# Mutating a minibinder against a Prauserella DUF5666 protein

We began with an 84-residue minibinder that laid two helices against its target, a DUF5666 domain-containing protein from Prauserella. Every structure and binding outcome here came from computational prediction rather than measurement.

Target sequence: MGFLGRLFGNKASAQPAGPAGVTRAGAEVIRVEDTHVISGVGVTVTGPLTLPVHVGENLDVSQDGKQRSLRVTGILVDQQQVDSAVPGTKVAMMLSSPQLGTI

Starting design: MSPREKAKTKLAIIRLIQDLVKGEPKMTVAEAERLIRNTIEGFSEILKKMLPPSDVKEFRRKANEALKEFLKEFKAIVAARAAQ

This is the structural model for those sequences.
């Protein structure tokens, strides 16, 4: 059983719960409206920003009662990739762990 | 966000994943294809709950077209790495 098999479950109901909150030093970064776990890549969170974000920074993600540091590996605004976004902007943000399987 | 905007965002997320995969030196073509196809299927199941069947079909058509173009490009990238 490789780590890829762990990450590539074939049923949506088998996916882990998405993040409950995203913070920087205890301050809310994004008001989470939607989440998706993407096996082998990371998690996406969608919603309006409450603090600015930049690709490459680490954010604290609260999931299953645990807090993990994940890196912002992509930001989408109006379906376009951007390097950063300001508060009030509605984004979809990719957050990746260094412990992801192939990525 | 409207359901159709959510579908467009999911297509954009797929493009972002493709970019991340291209930057992963250990990624094989087979692993990349499986990962992206599984993502398309998962997004399709979510979108079925909020969109008419024709809109889900259009999402899948666009996502599969993007996957086809990505795999052509990624096979070339992997082949170039092997030639070095």
């Amino acid at each position: 059983m490789g780590f890829l098999g762990r990450l590539f479950g074939n049923k949506a109901s088998a996916q882990p719960a998405g993040p409950a909150g995203v913070t920087r030093a205890g301050a809310e970064v994004i008001r989470v409206e939607d989440t998706h776990v993407i096996s082998g890549v990371g998690v996406t969170v969608t919603g309006p920003l409450t603090l600015p974000v930049h690709v490459g920074e680490n954010l604290d993600v609260s999931q299953d009662g645990k807090q993990r540091s994940l890196r912002v590996t992509g930001i989408l605004v109006d379906q376009q990739q951007v390097d950063s976004a300001v508060p009030g902007t509605k984004v979809a943000m990719m957050l990746s762990s260094p412990q992801l399987g192939t990525i | 966000m409207s359901p159709r905007e959510k579908a467009k965002t999911k297509l954009a997320i797929i493009r972002l994943i493709q970019d991340l995969v291209k930057g992963e030196p250990k990624m094989t073509v087979a692993e990349a294809e499986r990962l992206i196809r599984n993502t398309i299927e998962g997004f399709s199941e979510i979108l079925k709950k909020m969109l008419p069947p024709s809109d889900v079909k259009e999402f899948r058509r666009k996502a599969n077209e993007a996957l086809k173009e990505f795999l052509k490009e990624f096979k070339a990238i992997v082949a170039a790495r092997a030639a070095q």

The binder's first helix ran across the target's strands, placing I13, L16, I17 and L20 on the surface, with hydrogen bonds to target H36, Q79 and Q81. From its second helix, L35 and F43 reached the stretch from target I38 to V41.

## L16->T and E31->F

Binder L16 rested on target G74, Q81 and M94, while binder E31 had no consistent partner. With both mutated, the modelled interaction got much weaker.

T16 hydrogen-bonded to target Q81 and kept M94 but lost G74, and F31 found target I103. Threonine is shorter and less suited to helices than leucine, which may explain the loss, though either mutation could have been responsible.

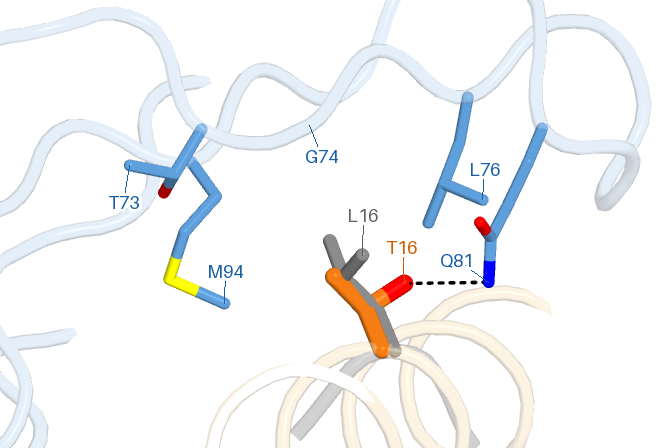
L16->T near target G74, Q81 and M94, with the old side chain gray, the new one orange and target residues blue. Here and below, any dashes link polar atoms that lie close in one sampled model; the discussion ignores those that don't recur across predictions.

## L35->Q and F43->L

On the second helix, L35 covered target G40 and V41, and F43 leaned on target I38. This variant scored far below the start.

The binder shifted, with Q35 hydrogen-bonding to the backbone of target S39 and L43 moving to target H36. Binder L20 took over target M94 from L16. Giving up nonpolar contacts probably hurt, but we could not apportion the effect.

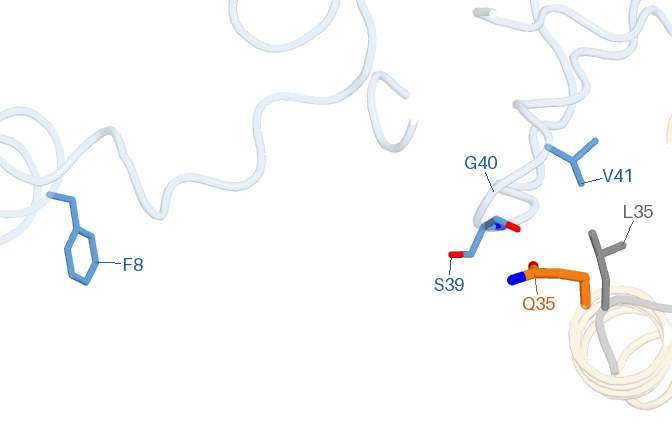
L35->Q beside target S39, G40 and V41.

## R34->Q

Binder R34 made no lasting contact with the target. Glutamine left predicted binding essentially unchanged, and we kept the starting design.

Q34 found no partner either, suggesting that this position contributed little. Elsewhere, binder L16 traded target M94 for L76.

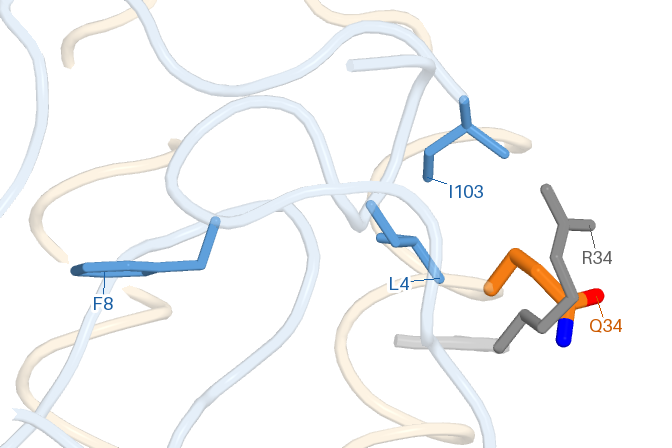
R34->Q with target L4, F8 and I103.

## E24->R and I46->L

E24, in a binder loop, only grazed target I103, and I46, on the second helix, only brushed target H36. The pair was predicted to boost binding, so both mutations entered the running best.

R24 hydrogen-bonded to the backbone of target L100, and L46 settled on target P16. Binder F43 gained target A14, while binder K10 lost its hydrogen bond to H36. Firmer contact at these edges plausibly helped, although neither mutation was tried alone.

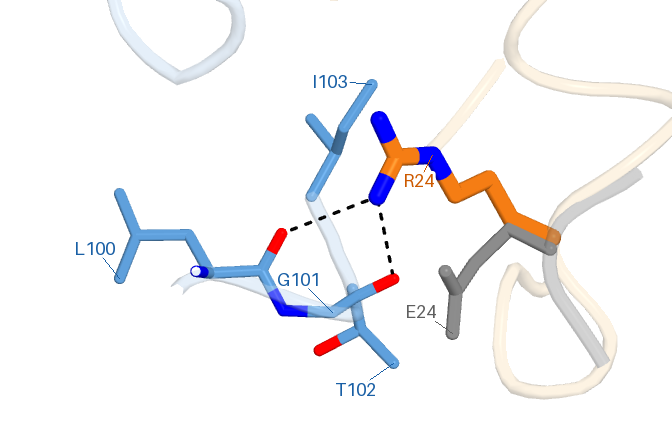
E24->R beside target L100, G101, T102 and I103.

## G23->K

G23, at the end of the binder's first helix, had no steady hold on the target. Lysine was predicted to impair binding severely.

No reliable bound arrangement emerged, so contacts could not explain the result. Perhaps lysine lacked room, or the helix ending needed a backbone shape that glycine adopts more easily.

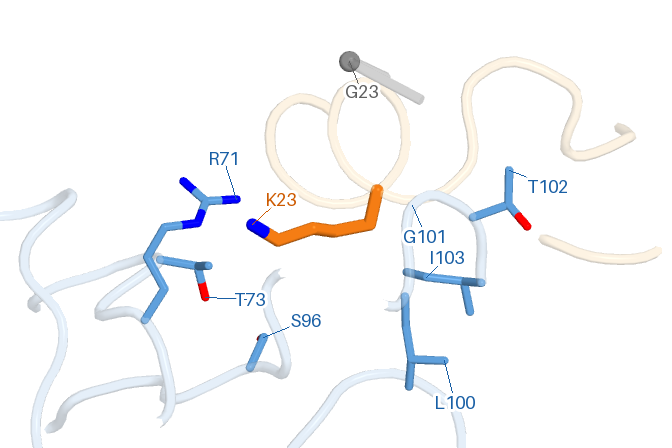
G23->K laid onto the earlier design's pose, near target T73, L100 and T102.

## K6->R

In the running best, K6 on the first helix formed a salt bridge with target D34. The arginine variant underperformed in silico.

R6 made that salt bridge too, so the contacts left the decline unexplained. Preserving the charge had not been enough.

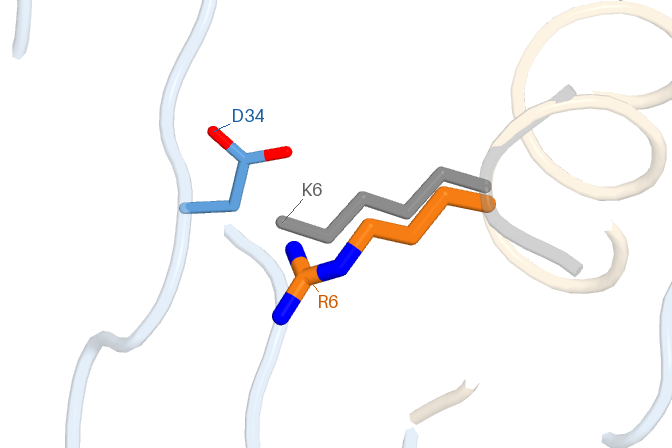
K6->R opposite target D34.

## R24->Q

Back in the binder's loop, R24 was hydrogen-bonded to the backbone of target L100. Glutamine scored about level with it, and arginine stayed.

Q24 kept the bond and also nestled against L100. Both side chains can donate hydrogen bonds, unlike the original charged glutamate, so a positive charge seemed unnecessary.

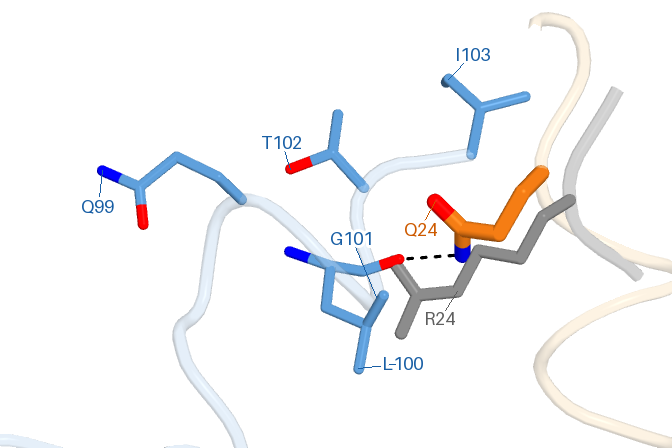
R24->Q near target Q99, L100 and I103.

## L46->Q

Binder L46 sat against the ring of target P16. With glutamine there, the modelled interaction got weaker.

Q46 hydrogen-bonded to target H36 instead, and binder F43 lost target A14. Leucine probably suited proline's nonpolar ring better, with a reach that the original isoleucine had apparently lacked.

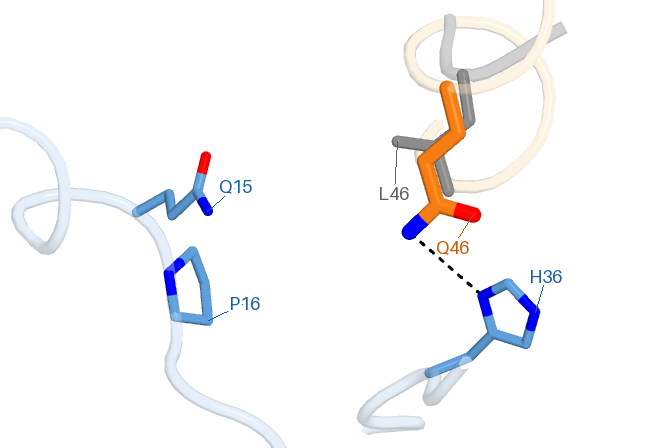
L46->Q with target Q15, P16 and H36.

## I13->T

I13, midway along the binder's first helix, pressed on target T44. Threonine was predicted to diminish binding sharply.

Yet T13 hydrogen-bonded to target H36 and T44, and touched I38 and T44. Meanwhile, binder F43 and L46 came off target A14 and P16. The new bonds likely could not repay the cost of burying a hydroxyl and loosening the second helix.

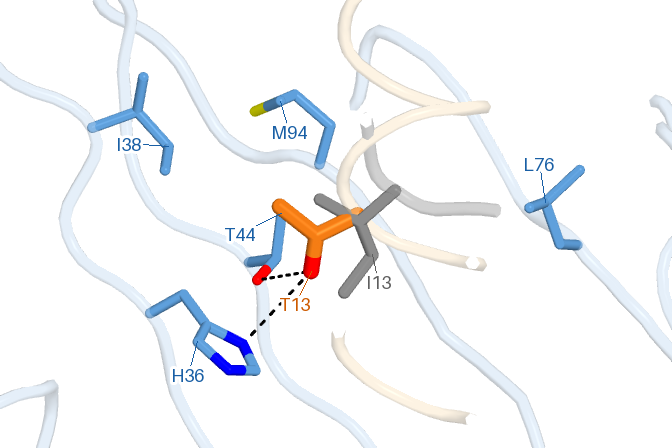
I13->T among target H36, I38 and T44.

## L35->S

Here binder L35, which lay on target V41, was mutated alone. The variant fell far below the running best in silico.

The prediction gave no trustworthy placement for the binder. Together with the earlier glutamine variant, this suggested that the target's V41 needed a sizeable nonpolar partner.

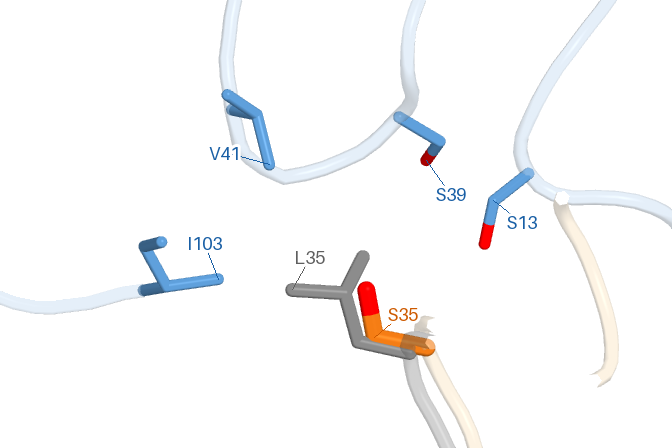
L35->S overlaid on the earlier design's pose, near target S39 and V41.

## K8->H and F43->M

K8, on the first helix, lay against target Q79, and F43, on the second, against target A14. Changing both was predicted to impair binding greatly.

H8 kept Q79, but M43 moved to target H36 and the binder shifted. Binder L16 lost target Q81, I17 lost M94, and L46 lost P16. The earlier variant carrying L43 had also shifted, hinting that the ring helped seat the binder, though each carried another mutation.

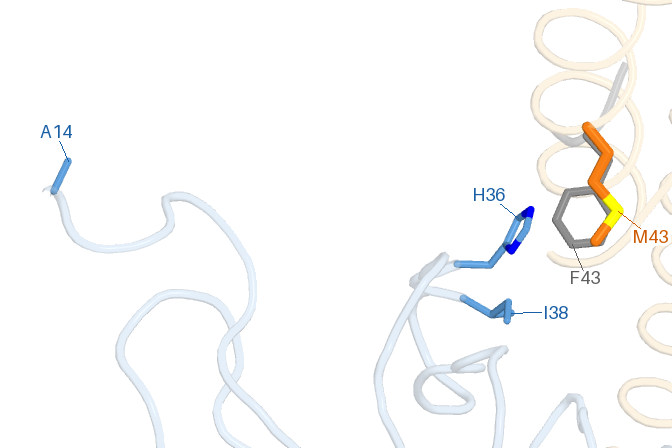
F43->M with target A14, H36 and I38.

## F43->Y

This mutation added a hydroxyl to the binder ring resting on target A14. Tyrosine scored below phenylalanine.

Y43 still touched A14, so the contacts offered no explanation. The hydroxyl may have been awkward in nonpolar surroundings.

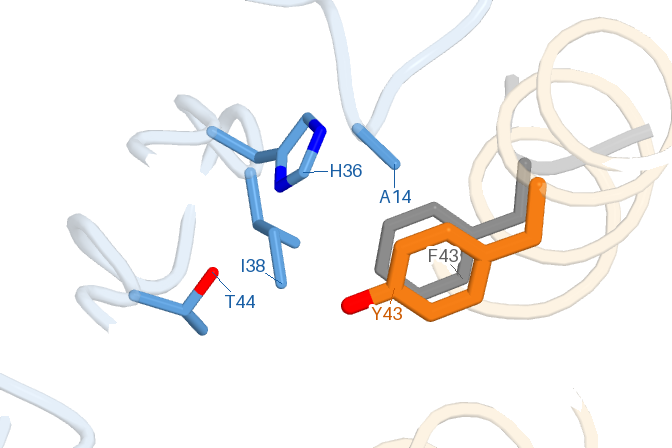
F43->Y near target A14, H36, I38 and T44.

## K10->D and N38->Q

Binder K10 now only skimmed target H36, and N38, on the second helix, lightly touched target A12, S13 and A14. Together, the mutations weakened the modelled interaction.

D10 remained marginal at H36, and Q38 had no steady partner. Binder K6 gained a hydrogen bond to H36, but F43 and L46 lost target A14 and P16. That loosening may have mattered, whichever mutation caused it.

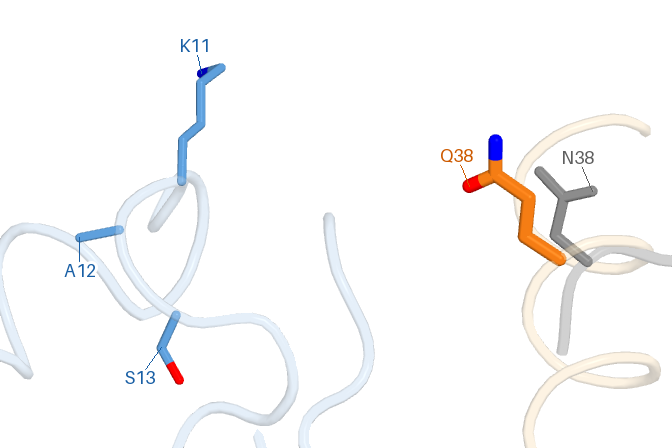
N38->Q beside target K11, A12 and S13.

## K10->Y

Again we started from binder K10 and its glancing contact with target H36. Tyrosine outperformed lysine in silico and joined the running best.

Y10 both lay against H36 and hydrogen-bonded to it. An aromatic ring with a hydroxyl likely suited histidine, itself a polar ring, better than flexible lysine or short aspartate.

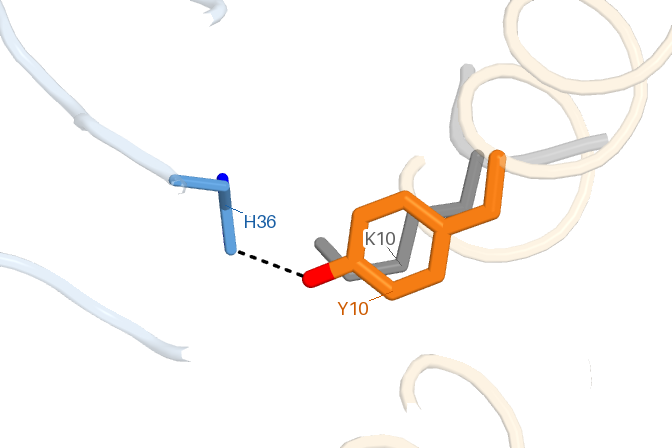
K10->Y next to target H36.

## I13->M

Binder I13, seated on target T44, received a longer, unbranched side chain. Methionine was predicted to diminish binding.

M13 kept T44, but the binder shifted and its L16 gained target L76. Binder N38 lost a backbone hydrogen bond with target S13, while F43 and L46 left A14 and P16. Shape therefore seemed to matter as well as hydrophobicity.

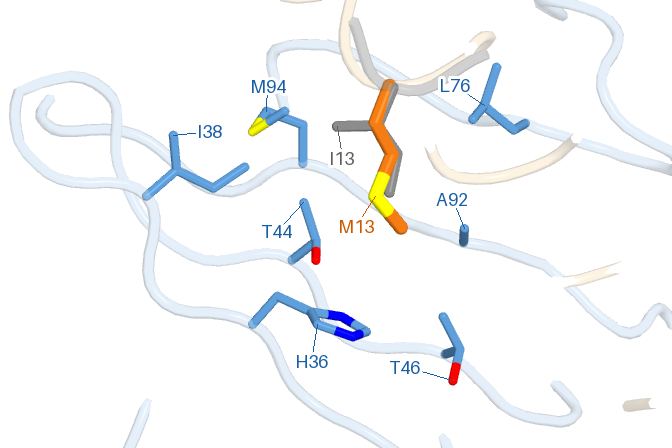
I13->M among target I38, T44, L76 and M94.

## I13->L and L16->T

These first-helix neighbours touched adjoining patches, I13 on target T44 and L16 on target G74, Q81 and M94. The variant scored far below the running best.

L13 kept T44 and added target L76, whereas T16 only brushed its surroundings. Both variants containing T16 had fared poorly, consistent with threonine being too short, but every replacement of I13 had also underperformed, so the cause remained uncertain.

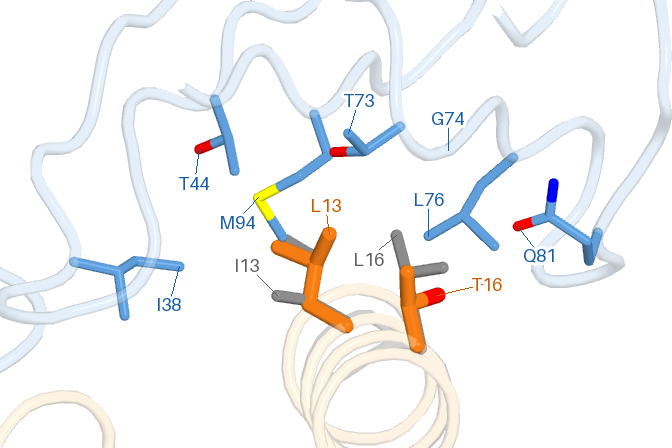
I13->L and L16->T with target T44, G74, L76, Q81 and M94.

## The resulting design

The best design carried K10->Y, E24->R and I46->L. It scored far above the start, with a confidently predicted interface.

Final sequence: MSPREKAKTYLAIIRLIQDLVKGRPKMTVAEAERLIRNTIEGFSELLKKMLPPSDVKEFRRKANEALKEFLKEFKAIVAARAAQ

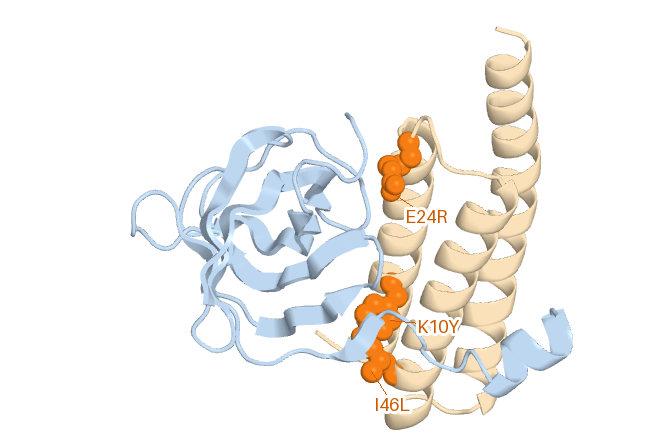
The whole final complex, with the target pale blue, the binder pale orange and the changed side chains as orange spheres.

## What this target wants

The predictions favored a nonpolar first-helix face, with isoleucine at binder position 13 on target T44 and leucine at 16 over G74, Q81 and M94. Binder A12, I17, L20 and the hydrogen-bonding D19 extended that face but went untested. On the second helix, they favored leucine at 35 on target V41, phenylalanine at 43 on A14 and leucine at 46 on P16.

Around the edges, the preferred binder residues were tyrosine at 10 for target H36, lysine at 6 for D34, and glycine at 23, whose backbone bonded to T102. Arginine or glutamine served at 24, beside target L100.

Above all, the predictions argued against trading nonpolar contacts for polar side chains, even when new hydrogen bonds appeared, and against replacing the binder's G23 with lysine or reshaping its I13.